Researcher: What is the starting design, and how does it sit?

Modeller: It is a nanobody against the lipoyl-binding domain of glycine cleavage system H protein from Synechococcus sp. Nothing here is measured: the structures and all effects on binding are predictions.

Researcher: The target sequence is: IAVIGISAYAIDQLGDIVFLELPEVGSTIAIGASFGTVESVKAVEEVYAPVTGEIIERNEAALEAPEILNSDPYEQGWLLKVQ

The starting nanobody is: QVQLVESGGGLVQAEGSLRLSCLVSGDVPNVVSLGWYRQAPGKQREFVARIKKDGIIDYADSVRGRFTISKDNSKKTLYLQMGSLQPEDTAVYYCRLLGSALYWGQGTQVTVSS

Co-folded model of the target and the binder:
């Protein structure tokens, strides 16, 4: 199981995060392809897959309240779990 | 292969209207959302409007009440009806589709003169 996230540095560069969008559980993502976006008040940034796999879990808390990526990046900086 | 092709951009005077279209070619299972984003010169790309899988529509505050997003599934086309256009709406407008991967179009230029 691989855990895919966004770094504290990337979060700092984006500023306040207002929206997060990710594929549904059960979708397959491909290495090197963009699979979603992290949106802040100043920018929309793509997130890219470091591996190929099927999504088995998403950070649903971050999807509902994206600001937790800013406030707790080390505990809540993960986005997907893939197998 | 999935492709997104925008059209309908152009030059329009302030308070004018334009309708942008985005033709989606290819099969994309499990679409999460379709949307429009824009990038003005010297600025980063910003969200404009999106239609999510469940039919919920979101707009950026700067366009709410002036722009309307819609889609026609039979034509595989996403639309953005833009009204009450202002010079600050000048940008390249991009169509975006999120499924298992993220796809962008090449963009269409909208220029609003004062």
């Amino acid at each position: 199981i691989a855990v895919i996230g966004i770094s504290a540095y990337a979060i700092d560069q984006l500023g306040d995060i207002v929206f997060l969008e990710l594929p549904e559980v059960g979708s397959t993502i491909a290495i090197g392809a963009s699979f979603g976006t992290v949106e802040s008040v100043k920018a929309v940034e793509e997130v890219y897959a470091p591996v190929t796999g099927e999504i088995i879990e998403r950070n649903e808390a971050a999807l509902e309240a994206p600001e937790i990526l800013n406030s707790d990046p080390y505990e809540q900086g993960w986005l997907l779990k893939v197998q | 292969q999935v492709q997104l092709v925008e059209s309908g951009g152009g030059l329009v005077q302030a308070e004018g209207s334009l309708r942008l279209s985005c033709l989606v070619s290819g099969d994309v299972p499990n679409v999460v959302s379709l949307g429009w984003y824009r990038q003005a010169p010297g600025k980063q790309r910003e969200f404009v409007a999106r239609i999510k899988k469940d039919g919920i529509i979101d707009y950026a505050d700067s366009v709410r009440g002036r722009f309307t997003i819609s889609k026609d599934n039979s034509k595989k086309t996403l639309y953005l009806q833009m009204g009450s256009l202002q010079p600050e709406d000048t940008a390249v407008y991009y169509c975006r589709l999120l499924g298992s991967a993220l796809y962008w179009g090449q963009g269409t230029q909208v220029t609003v003169s004062s």

Which residues meet?

Modeller: Numbering runs sequentially along each chain, without an antibody scheme. The binder's CDRs cover an acidic, strand-rich face, forming salt bridges with the target's Glu21, Glu24 and Glu39. The framework joins in: Tyr37 and Trp104 hydrogen-bond to target Glu39 and Glu46 respectively, Gln44 rests on target Ala43, and Arg45 pairs backbones with target Val44.

Researcher: Each mutation is in the binder, and each mutant is compared with its parent, the best design so far. Ser100 in CDR3 grazes the target's Pro23, Ser27, Thr28, Ile29 and Phe35. Is Ser100 to Asp an upgrade?

Modeller: No, it's a large predicted downgrade, with no reliable pose. A carboxylate probably fits poorly beside nonpolar residues on an already acidic surface.

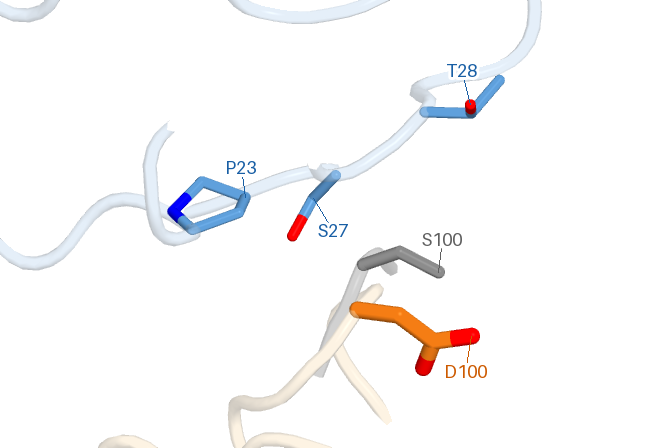
Ser100 to Asp near target Pro23, Ser27 and Thr28, with the old side chain gray, the new one orange and target residues blue. Only one of the repeated predictions is pictured each time, with dashes for its possible hydrogen bonds; the text goes by what most predictions agree on, which may be fewer bonds.

Researcher: In CDR2, Arg50 lies against target Phe19 and forms salt bridges with Glu21 and Glu39, while Lys52 brushes Glu21. Should Arg50 to Met with Lys52 to Glu be avoided?

Modeller: Yes, predicted binding drops sharply, and the binder's placement becomes uncertain. Losing positive charge and adding negative charge near glutamates could both hurt.

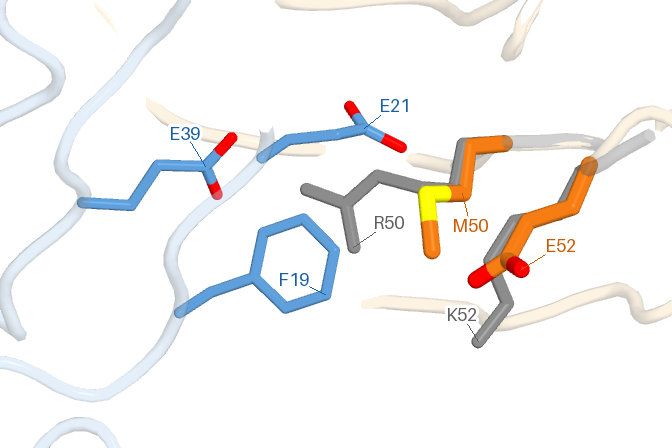
Arg50 to Met and Lys52 to Glu, overlaid on the parent's pose near target Phe19, Glu21 and Glu39.

Researcher: Leu102 in CDR3 makes a backbone hydrogen bond with target Ser34 and presses against Ser34, Thr37 and Glu46. Does Leu102 to Asp leave binding intact?

Modeller: No, it severely impairs modelled binding, leaving no convincing pose. Aspartate likely sacrifices nonpolar contact and repels Glu46.

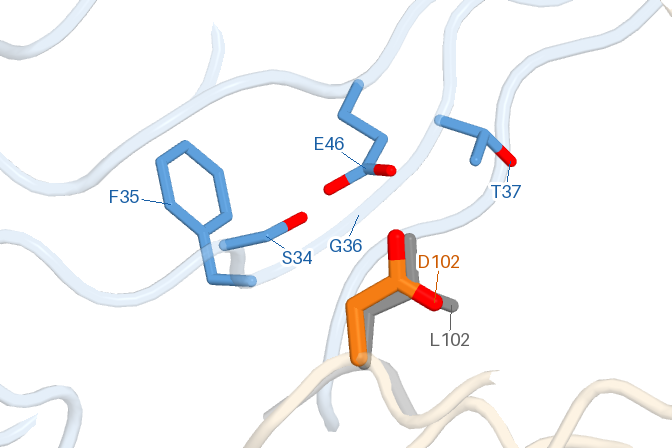
Leu102 to Asp, overlaid on the parent's pose near target Ser34, Thr37 and Glu46.

Researcher: Is Arg50 to Pro with Ala101 to Ser an upgrade? That replaces the bridging arginine and a CDR3 alanine that skims target Ser34 and Phe35.

Modeller: No, it's a steep computed downgrade, without a dependable pose. Proline removes the charge and may distort the binder's strand, though the serine's share is unknown.

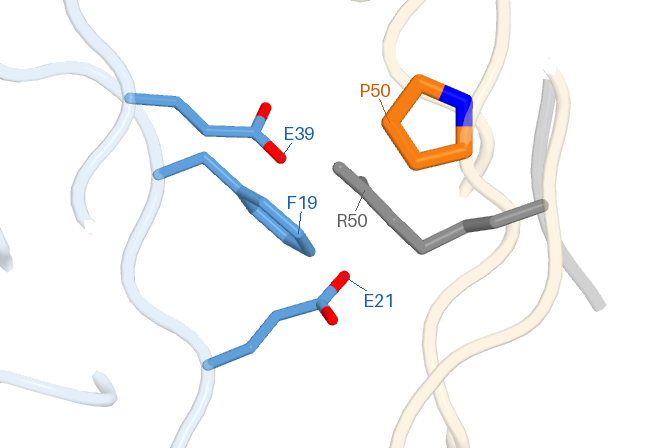
Arg50 to Pro near target Phe19, Glu21 and Glu39.

Researcher: Arg96 in CDR3 forms a salt bridge with target Glu21 and a hydrogen bond with Thr37. Should Arg96 to Lys be avoided?

Modeller: No, it greatly boosts predicted binding, and this mutant becomes the parent. Lysine keeps those interactions and also bridges to Glu39. Its compact charged tip may fit between the glutamates better than arginine's broad, flat one.

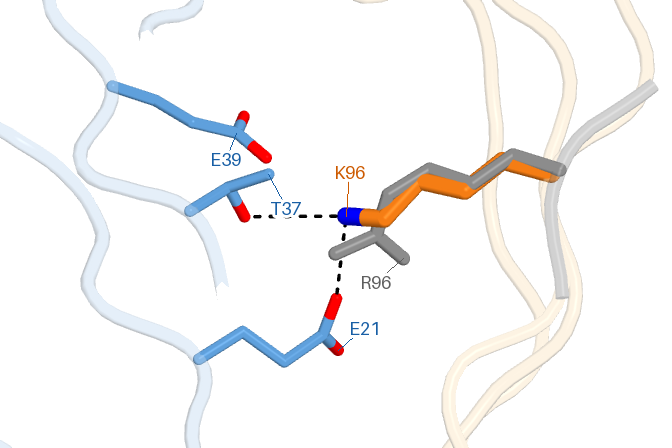
Arg96 to Lys near target Glu21, Thr37 and Glu39.

Researcher: Arg50 now contacts target Phe19 and bridges only to Glu39. Does Arg50 to Ile leave binding intact?

Modeller: No, predicted binding suffers badly, and no clear pose emerges. This mutation stands alone, so it suggests that a nonpolar side chain cannot replace arginine's reach and charge, even with Lys96 also serving Glu39.

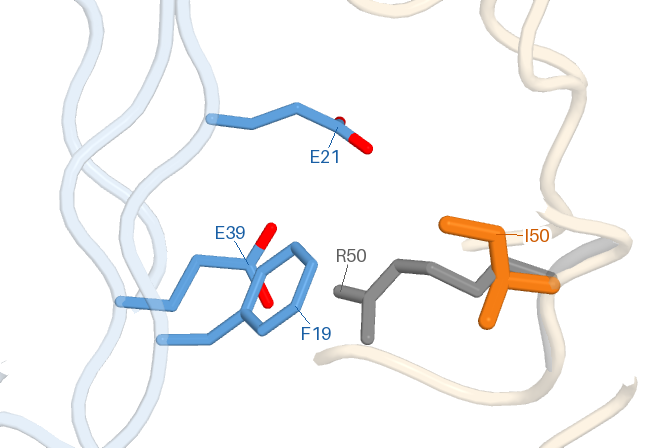
Arg50 to Ile, overlaid on the parent's pose near target Phe19, Glu21 and Glu39.

Researcher: Pro29 in CDR1 has no lasting target contact, and Leu102 still lies on target Ser34, Thr37 and Glu46. Is Pro29 to Leu with Leu102 to Val an upgrade?

Modeller: Yes, it's a predicted upgrade, and both carry forward. Val102 keeps the backbone bond and sits against Ser34 and Gly36, while Leu29 makes no steady contact. Valine's branching may favor the extended backbone that pairs with Ser34, but either mutation could be responsible.

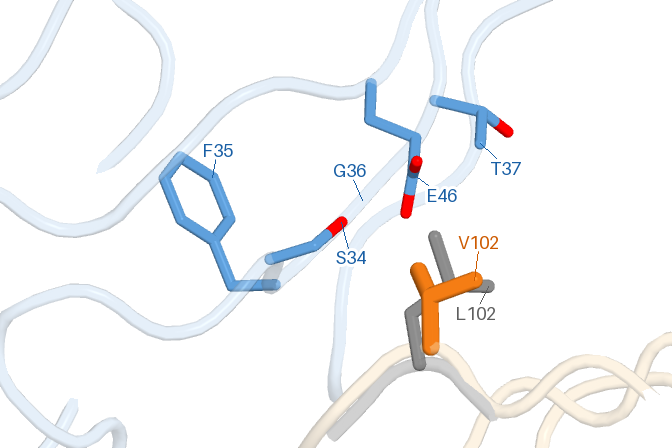
Leu102 to Val near target Ser34, Gly36, Thr37 and Glu46.

Researcher: Should Arg50 to Leu with Gly99 to Met be avoided? The arginine holds target Phe19 and Glu39, and the CDR3 glycine just reaches Pro23.

Modeller: Yes, computed binding falls steeply, with no trustworthy pose. Losing the arginine's salt bridge is a plausible cause, as with isoleucine, though methionine might also crowd the loop.

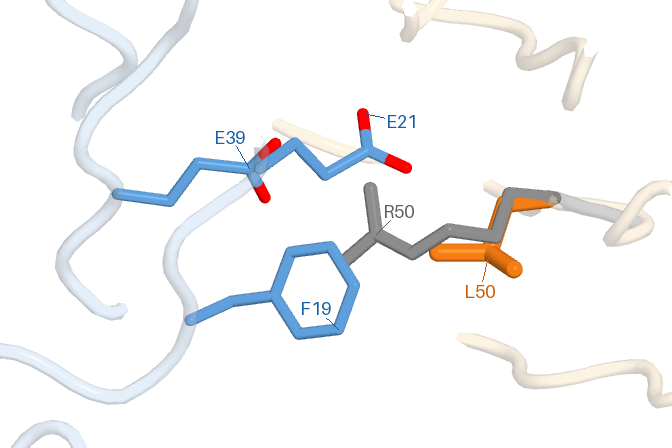
Arg50 to Leu, overlaid on the parent's pose near target Phe19, Glu21 and Glu39.

Researcher: Val32 in CDR1 currently rests on target Pro23. Does Val32 to Leu leave binding intact?

Modeller: No, it strongly impairs predicted binding. Leucine touches Pro23 and Glu24, and binder Lys96 gains packing against Thr37. However, binder Lys53 stops packing on Glu24, and Leu98 loses target Leu22. The extra bulk seems to displace its neighbours.

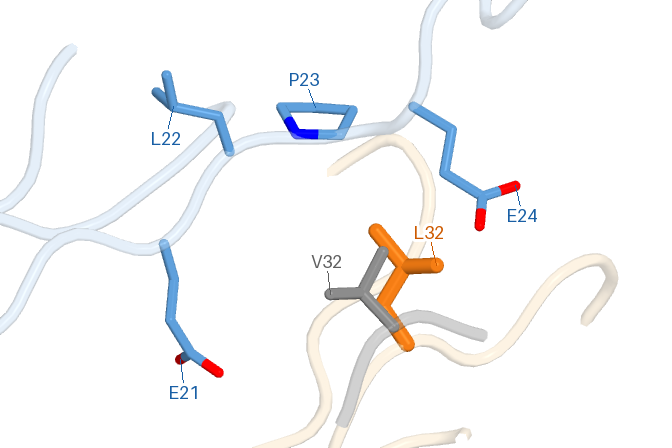
Val32 to Leu near target Leu22, Pro23 and Glu24.

Researcher: Leu98 in CDR3 nestles against target Glu21 and Leu22, and Ala101 skims Ser34 and Phe35. Is Leu98 to Asn with Ala101 to Leu an upgrade?

Modeller: No, it's a major modelled downgrade. Asn98 retains only Glu21, and Leu101 merely grazes Ala33 and Ser34. Binder Val32 gains contact with Glu21, and Val102 with Phe35, but these apparently don't compensate. Lost nonpolar contact with Leu22 may be the cost, although neither mutation appears alone.

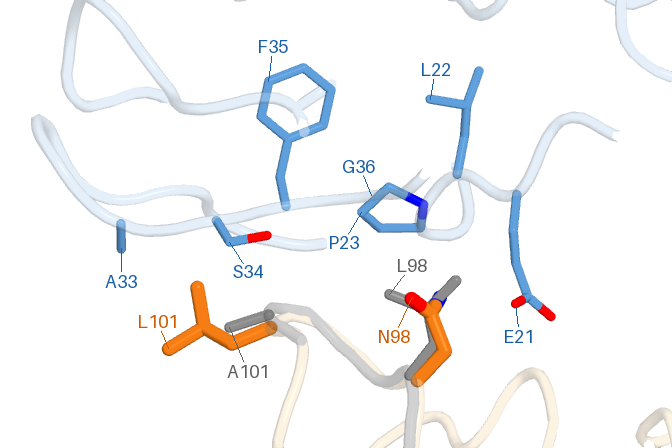
Leu98 to Asn and Ala101 to Leu near target Glu21, Leu22, Ala33 and Ser34.

Researcher: Ser33 in CDR1 hydrogen-bonds to target Glu21. Should Ser33 to Arg, together with Ala101 to Leu beside Ser34 and Phe35, be avoided?

Modeller: Yes, predicted binding plunges and the pose is unresolved. Arginine's charge suits glutamate, but it may be too long for serine's place. Leu101 could also contribute.

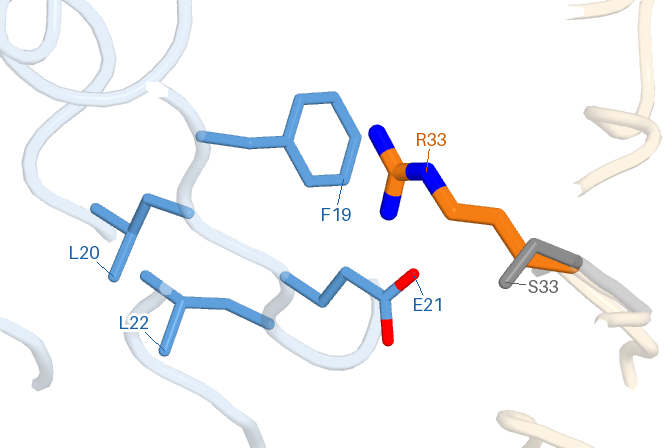
Ser33 to Arg near target Phe19, Glu21 and Leu22.

Researcher: In CDR2, Lys52 now leans on target Phe19, while Asp54 has no consistent contact. Does Lys52 to Arg with Asp54 to Gly leave binding intact?

Modeller: Yes, and it improves predicted binding, so both join the parent. Arg52 stays on Phe19 and Gly54 remains uninvolved, so the contacts don't explain the gain. Arginine may stack better on the ring, or removing aspartate may ease repulsion from the target.

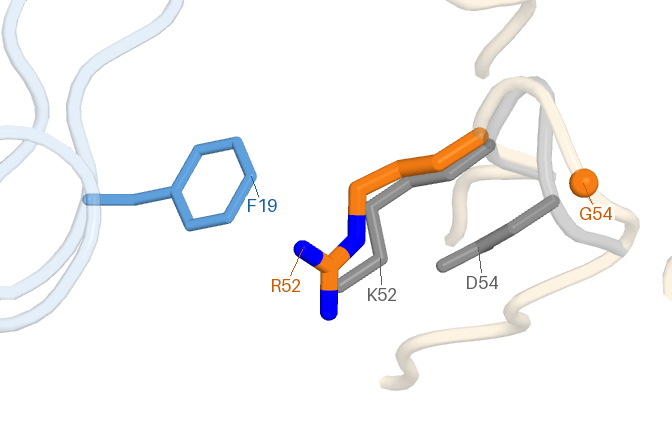
Lys52 to Arg and Asp54 to Gly near target Phe19.

Researcher: Lys53 in CDR2 lies along target Glu24 and forms a salt bridge with it, and Leu98 covers Glu21 and Leu22. Is Lys53 to Arg with Leu98 to Pro an upgrade?

Modeller: No, it's a large computed downgrade, with no settled pose. Arginine preserves the charge, so proline distorting CDR3 seems the likelier cause, but that is unproven.

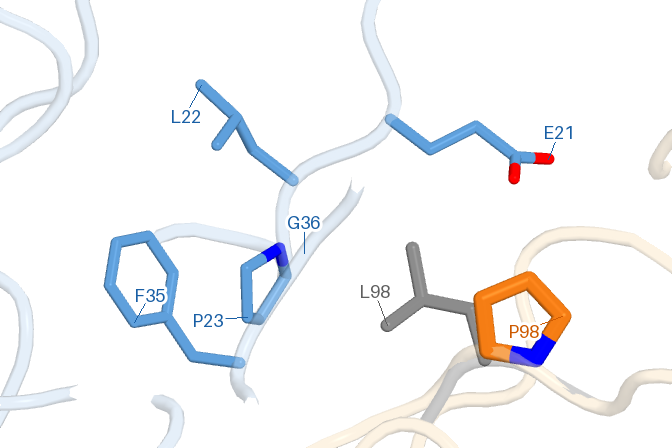
Leu98 to Pro near target Glu21, Leu22 and Pro23.

Researcher: Asn30 in CDR1 lightly touches target Glu24 and Ser27, and Arg52 rests on Phe19. Should Asn30 to Tyr with Arg52 to Leu be avoided?

Modeller: Yes, expected binding drops heavily. Tyr30 packs against Glu24 and hydrogen-bonds to Ser27, and Leu52 keeps Phe19, but binder Lys53 loses its packing on Glu24. The lost positive charge may outweigh the new contacts, or tyrosine may intrude.

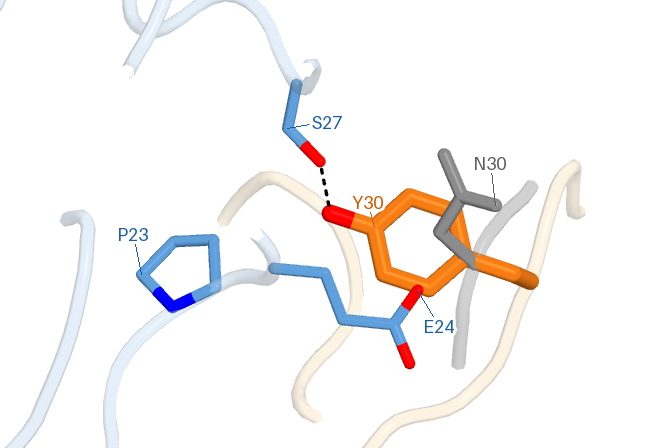
Asn30 to Tyr near target Pro23, Glu24 and Ser27.

Researcher: Does Arg52 to Tyr alone, at that same Phe19 contact, leave binding intact?

Modeller: No, it greatly impairs modelled binding. Tyrosine still meets Phe19, yet Lys53 again loses packing on Glu24. Since the parents carry lysine or arginine here, positive charge probably matters beyond simply covering the ring.

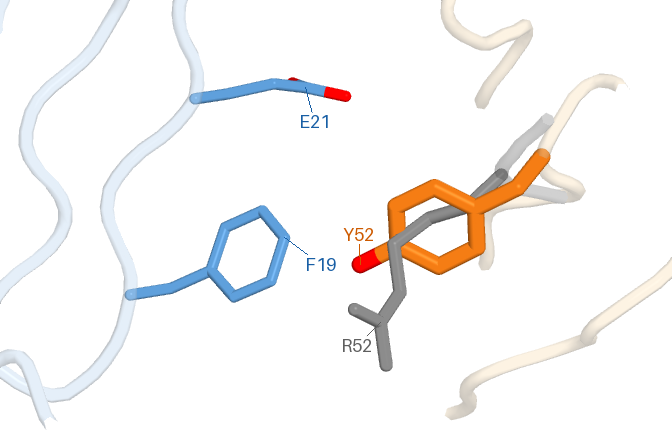
Arg52 to Tyr near target Phe19 and Glu21.

Researcher: Ser33 bonds to target Glu21, and Asp58 in CDR2 only brushes Phe19. Is Ser33 to Tyr with Asp58 to Phe an upgrade?

Modeller: No, it's a severe predicted downgrade, lacking a credible pose. Like arginine, tyrosine may overfill position 33, though both mutants carry another change.

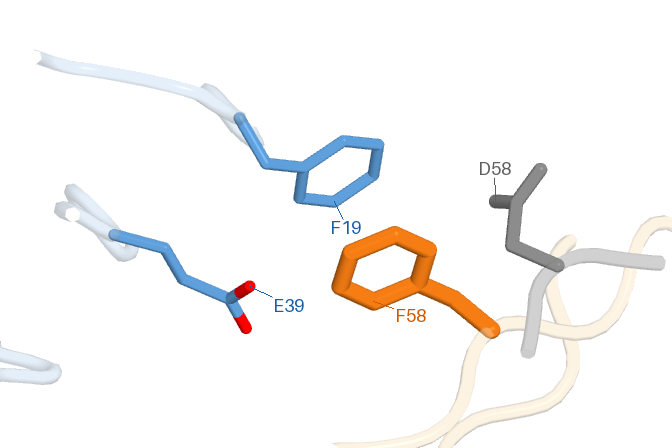
Asp58 to Phe near target Phe19 and Glu39.

Researcher: Which design comes out best?

Modeller: The one combining Pro29 to Leu, Lys52 to Arg, Asp54 to Gly, Arg96 to Lys and Leu102 to Val. It has a confidently modelled interface and far better predicted binding than the start.

Its sequence is: QVQLVESGGGLVQAEGSLRLSCLVSGDVLNVVSLGWYRQAPGKQREFVARIRKGGIIDYADSVRGRFTISKDNSKKTLYLQMGSLQPEDTAVYYCKLLGSAVYWGQGTQVTVSS

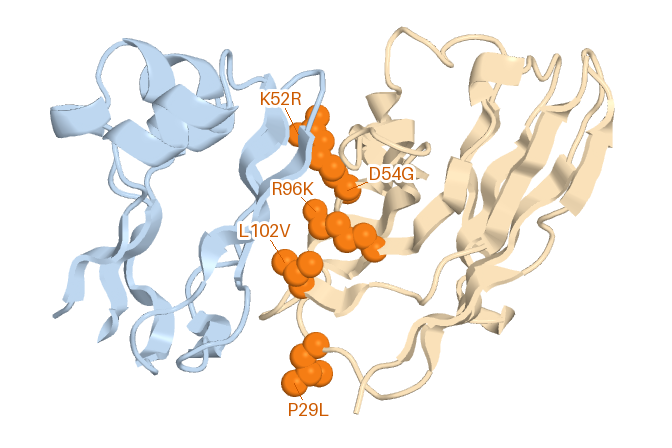
The final complex, with the target pale blue, the binder pale orange and side chains that differ from the start as orange spheres.

Researcher: What does this target want from a binder?

Modeller: The predictions favor well-placed positive charges: binder Lys96 between target Glu21 and Glu39, Arg50 on Glu39 and Phe19, Arg52 on Phe19, and Lys53 on Glu24. Around them, they favor modest side chains: Ser33 bonding to Glu21, Val32 on Pro23, Leu98 on Leu22, and Val102 pairing backbones with Ser34. Framework Tyr37, Gln44, Arg45 and Trp104 keep their contacts, though no mutant probes them.

They disfavor aspartate at binder positions 100 and 102, losing the charge at 50 or 52, and leucine at 32. More tentatively, because those mutations come paired, they also disfavor bulk at 33 and asparagine or proline at 98.